A binder at this site has to satisfy two kinds of chemistry at once: a strand that offers backbone hydrogen bonds among nonpolar side chains, and neighbouring helices that carry positively charged arginines. The target is an antibiotic biosynthesis monooxygenase from Aquitalea, and the starting design is a minibinder of 83 residues. All structures and effects on binding here are computed estimates, not measurements.

Target sequence: MSVFIFASLRCLPEYSLALRDAMRDMQRDSLAEAGCEVYQVLQEEGAADVLHVFERYRDMAAVEAHRASAHYQAYRAWVADKLAAPVEVKLLHALD

Starting binder: SAEARRELKRSIIERLIPAAEASPSGKPLSDEQLGEIRALLAELSESDLMELNHQVDGNALSFKSADTILEFVRRFVERKKAQ

Predicted structure:
Amino acid sequence: MSVFIFASLRCLPEYSLALRDAMRDMQRDSLAEAGCEVYQVLQEEGAADVLHVFERYRDMAAVEAHRASAHYQAYRAWVADKLAAPVEVKLLHALD
Amino acid sequence: SAEARRELKRSIIERLIPAAEASPSGKPLSDEQLGEIRALLAELSESDLMELNHQVDGNALSFKSADTILEFVRRFVERKKAQ
Repeated sequence: MSVFIFASLRCLPEYSLALRDAMRDMQRDSLAEAGCEVYQVLQEEGAADVLHVFERYRDMAAVEAHRASAHYQAYRAWVADKLAAPVEVKLLHALD
Repeated sequence: SAEARRELKRSIIERLIPAAEASPSGKPLSDEQLGEIRALLAELSESDLMELNHQVDGNALSFKSADTILEFVRRFVERKKAQ
């Protein structure tokens, strides 16, 4: 059963461009994962320091593979001290 | 299932304990804080626990202190109750 995730990030203002670039790399690398079907980075209109990510994975095992990936681990370590607020993550399912 | 819920709760606790110790404050979660966290987790459905597990994973390296960890869990549970 497909797993949908919506994640929201707010960075410290001085890292807005760096986070945008890092998330473009995350989008590329995540879409190369066999089980990642959607990984779309979105920037909040009017707020350069706010990004959202819409994700779809084939199943929960694919989510676990994403979390174990080298690119995710490297991103998590890099971003850890650059956020202004905790990352918000919603686990979702499709209607219909 | 009851087993899946127990494993999710264990996974969450096992991530939060080292996160407090690795935080800038360096102070571990107290027995009182852990007790409150366990009580809060007991209020959550399996699907909410799965969501919290992902949220904890995304924040484990970013928590500033044991107090902010507790507040994070409190706020998560509060949001779920308001739904």

The binder engages mainly through its third helix. Its M50 and E51 lie against target L91, while its E51, Q55 and N59 hydrogen-bond to the backbone of target L91, V89 and V87, respectively. On the helical side of the site, binder H54 and D57 meet target R67, and binder L61 rests on target R76 and A77.

The R15M variant's predicted affinity rises above that of the starting design. Binder R15, in the first helix, has no steady target contact, and methionine only grazes target R67. Binder N53 also gains a hydrogen bond to that arginine. Removing a positive charge near R67 may matter more than the new packing. R15M is carried forward.

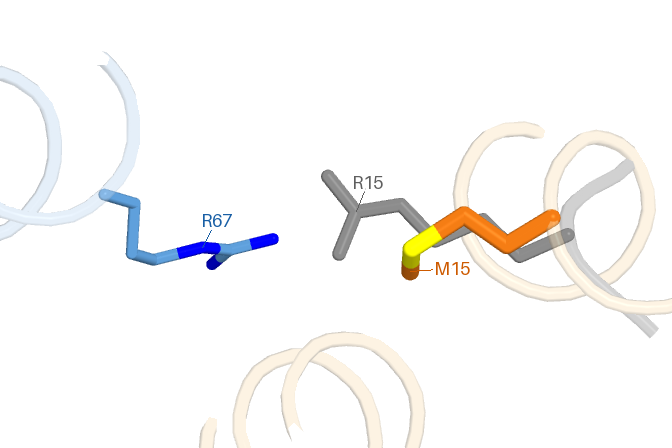
R15M beside target R67, with the old side chain in gray, the new one in orange and target residues in blue. Here and below, any dashes link polar atoms that lie close in one sampled model; a bond that most other predictions lack is treated as absent in the text.

Against the running best, E51W is predicted to leave a far poorer binder. The glutamate lies against target K90 and L91 and hydrogen-bonds to the L91 backbone. With tryptophan, no reliable pose emerges. A bulky ring with no acceptor oxygen plausibly cannot take over that role.

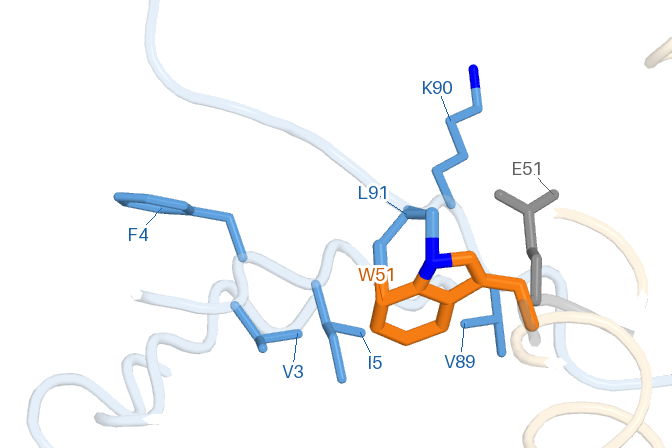
E51W with target I5, V89, K90 and L91.

Following H54Y/G58W, the modelled complex shows impaired binding. Binder H54 leans on target R67, and binder G58 skims target Y72, R76 and V87. The variant adopts a different pose, in which tyrosine meets target I5 and V89 and hydrogen-bonds to target E55, while tryptophan finds no lasting partner. Added bulk may displace the helix, but neither replacement is isolated.

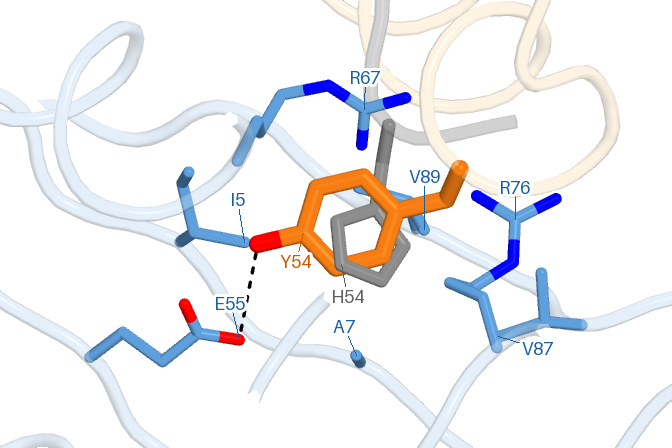
H54Y, with the old binder laid onto the new pose, near target I5, E55, R67, R76 and V89.

For the binder in complex with the target, M50E/H54N is predicted to reduce affinity sharply. Beforehand, binder M50 brushes target L91 and binder H54 contacts target R67. The variant cannot be placed with confidence. A new charge and a smaller polar side chain may together be a poor match for the nonpolar surface around L91.

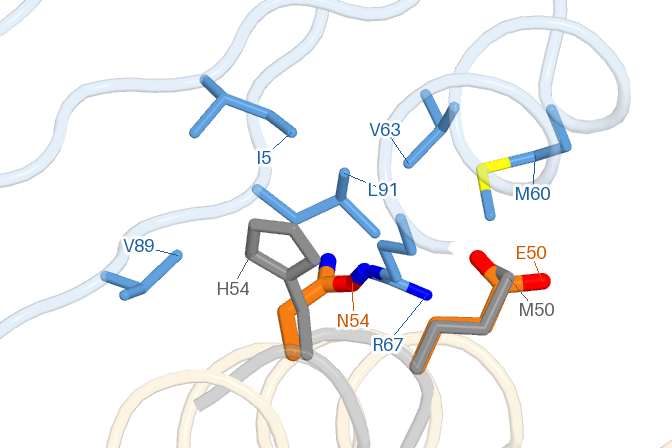
M50E/H54N with target I5, M60, R67 and L91.

Carrying E51D/S62D, the computed complex appears far less stable than the running best. No dependable pose remains to inspect. Aspartate at 51 may be too short to reach the backbone of target L91, and at 62 it puts a carboxylate in place of a serine that hydrogen-bonds to the backbone of target A80. Either could contribute.

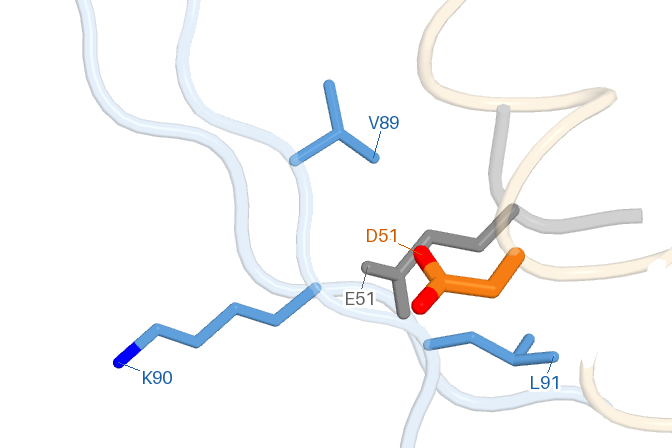
E51D with target V89, K90 and L91.

Variant: E51D/D57E. Predicted verdict: strongly destabilizing for binding. Binder D57 forms salt bridges with target R67 and R76 and a hydrogen bond with target Y72, while binder E51 holds the strand. Both replacements preserve charge, yet the binding geometry becomes uncertain, which suggests that side-chain length matters at one or both positions.

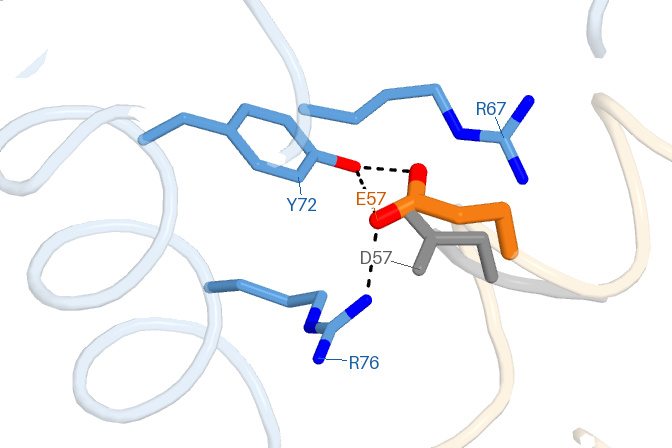
D57E with target R67, Y72 and R76.

The A60W variant's predicted affinity sinks far below the running best. Binder A60 only brushes target R76, whereas tryptophan lies against it. Aromatic rings often pair well with arginine, so the contacts do not explain this loss.

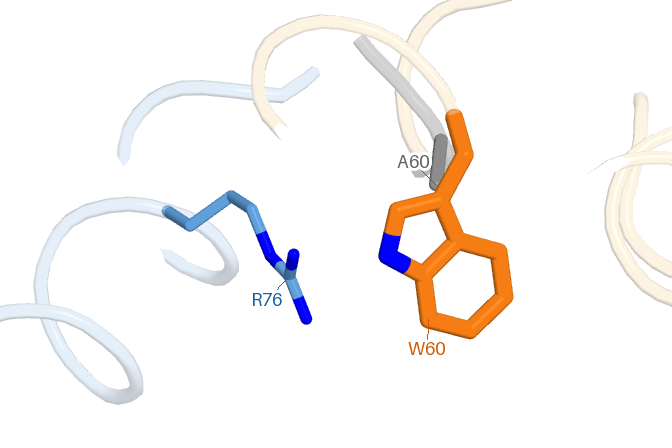
A60W beside target R76.

Against the running best, E51M is predicted to weaken binding greatly. Methionine has roughly the reach of glutamate, but it loses the hydrogen bond to the target L91 backbone and makes only glancing contact with target V89 and L91. Taken with the tryptophan and aspartate variants, this suggests that position 51 needs a polar tip at a particular distance.

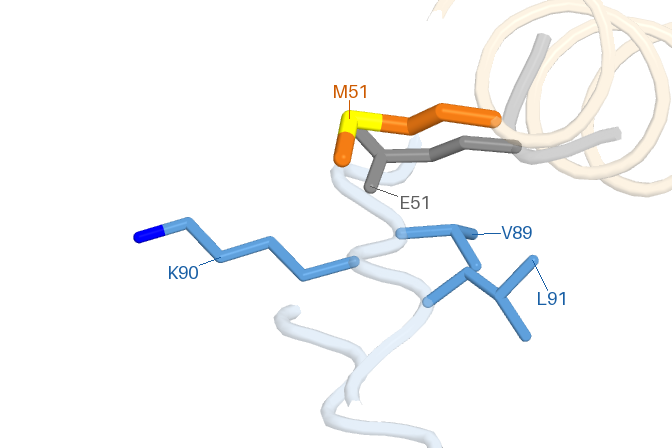
E51M with target V89, K90 and L91.

Following N59H, the modelled complex shows severely impaired binding. Binder N59 nestles against target loop residues P86 and V87 and hydrogen-bonds to the V87 backbone. Histidine yields no trustworthy pose. Its ring can form hydrogen bonds too, but probably not with the geometry of the smaller amide.

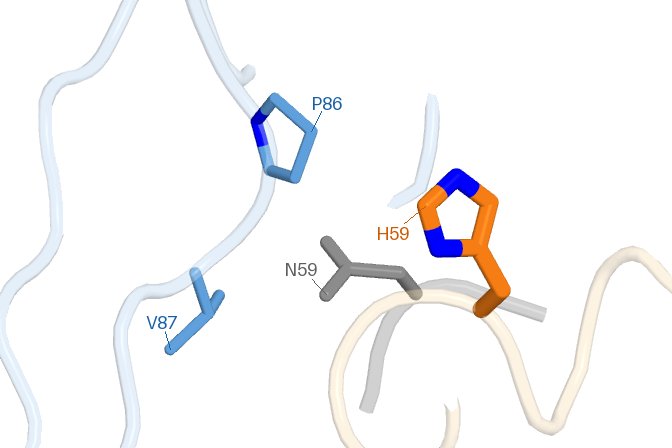
N59H with target P86 and V87.

For the binder in complex with the target, H54L is predicted to enhance affinity greatly. Histidine rests on target R67 alone. Leucine keeps that contact and also reaches target I5, V89 and L91, while binder M50 settles against target M60. The likely reason is that a branched hydrocarbon covers this nonpolar patch without burying polar ring atoms. H54L joins R15M in the running best.

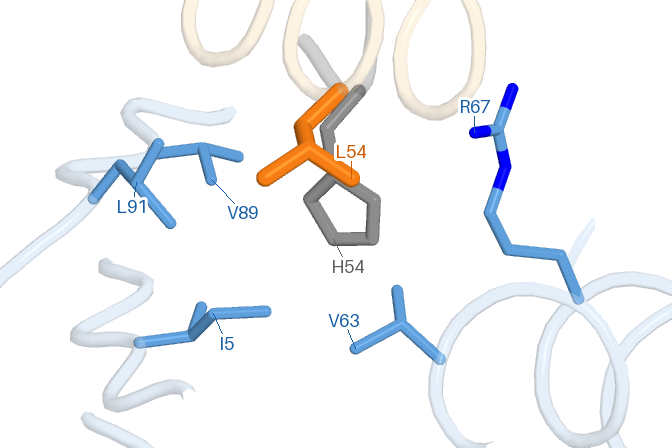
H54L among target I5, V63, R67, V89 and L91.

Carrying N53D/G58A, the computed complex appears more stable than the running best. At binder position 53, a hydrogen bond to target R67 becomes a salt bridge. At 58, alanine sits against target V87, which glycine hardly reaches, and alanine also generally favors a helix. Binder Q55 shifts its hydrogen bond from the backbone of target V89 to that of V87. Charge pairing and closer packing may both help, though their shares are unknown. Both replacements are carried forward.

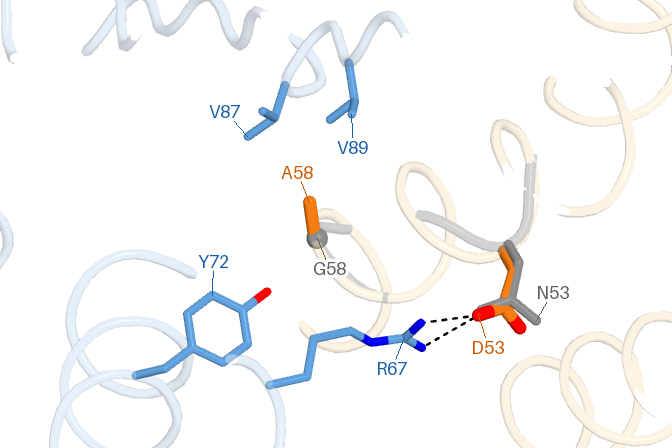
N53D/G58A with target R67, Y72, V87 and V89.

Variant: D57E/L61V. Predicted verdict: destabilizing for binding. The longer acid at 57 retains its links to target Y72 and R76 but loses the salt bridge to target R67. Valine at 61 stays on R76 and trades target A77 for A80, and binder Q55 loses its bond to the target backbone. Aspartate may fit better between the arginines, although the valine could also account for the decline.

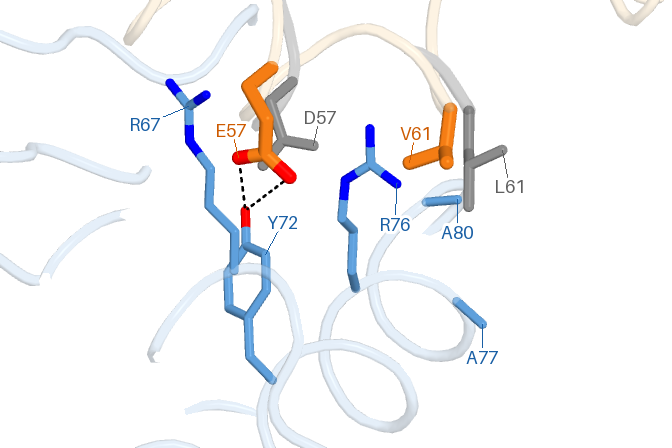
D57E/L61V with target R67, Y72, R76, A77 and A80.

The L54H variant's expected affinity falls below the running best. The restored histidine touches target V63, R67 and L91 but gives up leucine's contacts with target I5 and V89. This reversal supports the inference that covering those strand residues with a nonpolar group is useful.

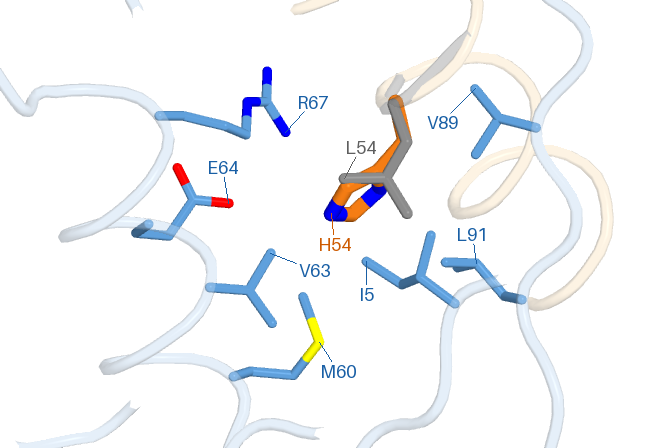
L54H among target I5, V63, R67, V89 and L91.

Against the running best, L54G is predicted to leave a poorer binder. Without a side chain, position 54 loses target I5 and keeps only faint contact with target R67 and V89. The patch is probably left unfilled, and glycine may loosen the helix as well.

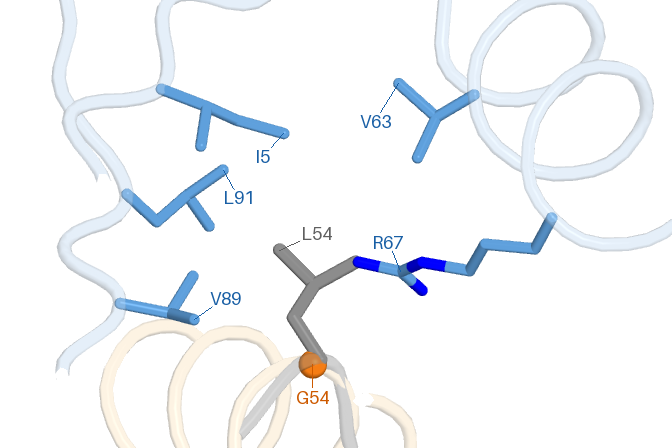
L54G with target I5, R67 and V89.

Following S47T, the modelled complex shows essentially unchanged binding. Serine and threonine both just graze target L91, so the extra methyl group seems to find little to do at this edge of the interface. The running best keeps S47.

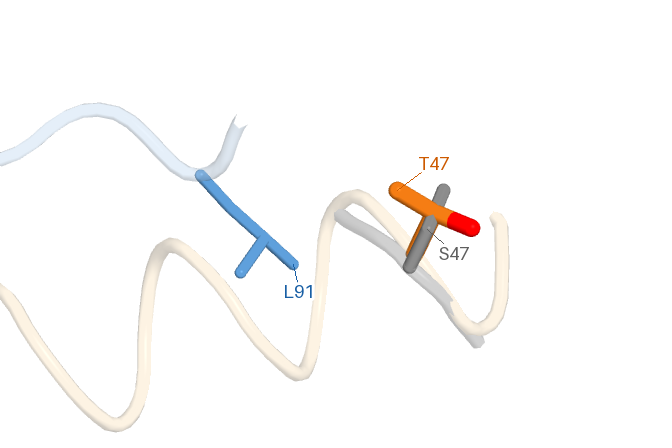
S47T beside target L91.

For the binder in complex with the target, M50F/S62F is predicted to reduce affinity. Phenylalanine at 50 keeps methionine's contacts with target M60 and L91 and adds target V3. At 62, it lies on target L83, A85 and P86 but forfeits serine's hydrogen bond to the target A80 backbone. Binder Q55 also switches back from target V87 to V89. The added packing may not repay the lost serine bond, but neither replacement is tried alone.

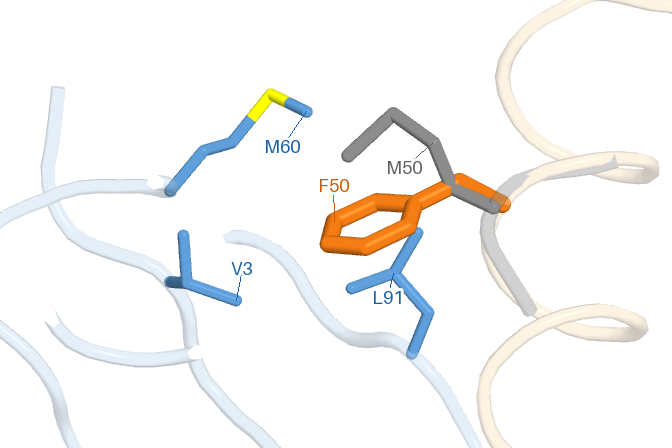
M50F with target V3, M60 and L91.

Carrying L54I, the computed complex appears about as stable as the running best. Isoleucine preserves the contacts with target I5 and V89 while dropping target R67, and binder E51 and Q55 make further contact along the target strand. Either aliphatic shape seems able to cover the patch. Leucine stays.

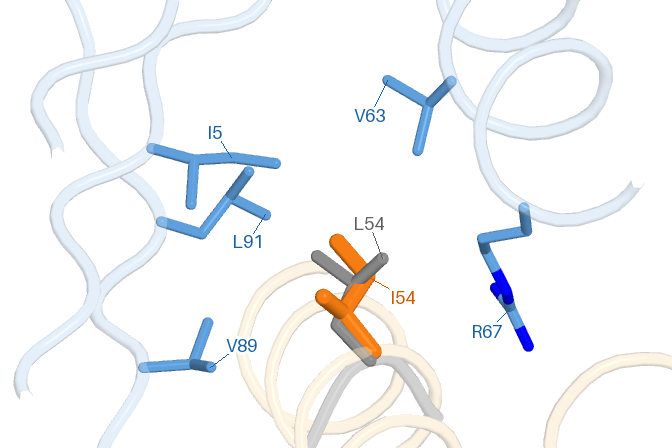
L54I among target I5, V63, R67, V89 and L91.

Variant: Q55A. Predicted verdict: about neutral for binding. Alanine loses glutamine's hydrogen bond to the target V87 backbone but still rests on target V89, which binder E51 now contacts too. That bond appears dispensable, perhaps because it gains little over bonding to water. The running best retains Q55.

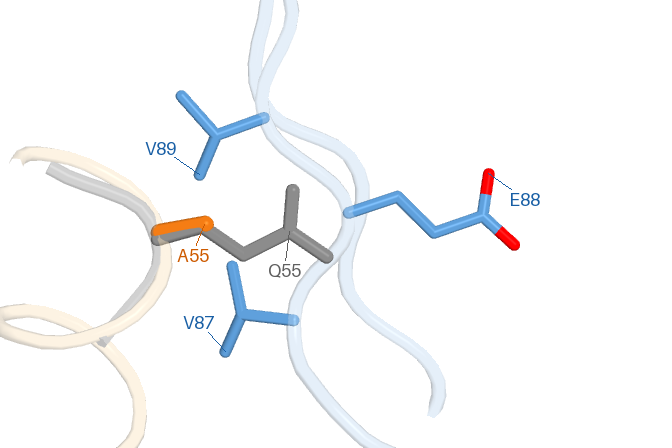
Q55A with target V87, E88 and V89.

The M50K variant's predicted affinity stays roughly level with the running best. Lysine loses methionine's contact with target M60 but keeps target L91, which binder L54 now also meets. Its hydrocarbon stem can plausibly stand in for methionine while the charge stays in water. M50K is not carried forward.

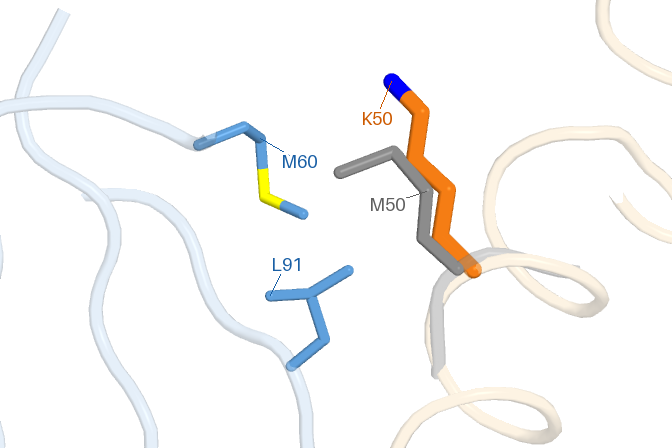
M50K with target M60 and L91.

The best design overall is R15M/N53D/H54L/G58A. It is predicted to bind far better than the starting design, and its interface is modelled with confidence.

Final binder: SAEARRELKRSIIEMLIPAAEASPSGKPLSDEQLGEIRALLAELSESDLMELDLQVDANALSFKSADTILEFVRRFVERKKAQ

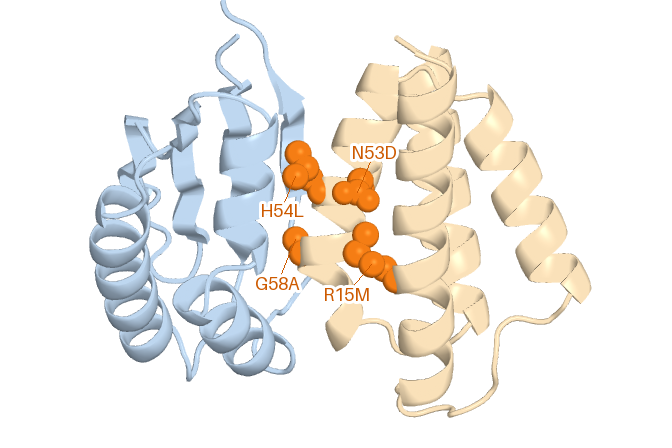
The whole final complex, with the target in pale blue, the binder in pale orange and the side chains that differ from the start as orange spheres.

The predictions favor a helix that places leucine or isoleucine at binder position 54, over target I5 and V89, and keeps binder E51 and N59 for hydrogen bonds to the backbone of target L91 and V87. They also prefer methionine to arginine at binder position 15. Paired replacements give less direct support for aspartate at 53 facing target R67, aspartate at 57 between target R67 and R76, a small alanine at 58, leucine at 61, and serine at 62 for the target A80 backbone. Binder positions 47, 50 and 55 have some freedom, accepting threonine, lysine and alanine, respectively.

The predictions disfavor replacing binder E51 or N59, putting histidine or glycine at 54, and placing tryptophan at 60. Every variant that introduces phenylalanine, tyrosine or tryptophan is computed to bind less well, even where it adds contacts, so this site appears to reward a close fit more than extra bulk.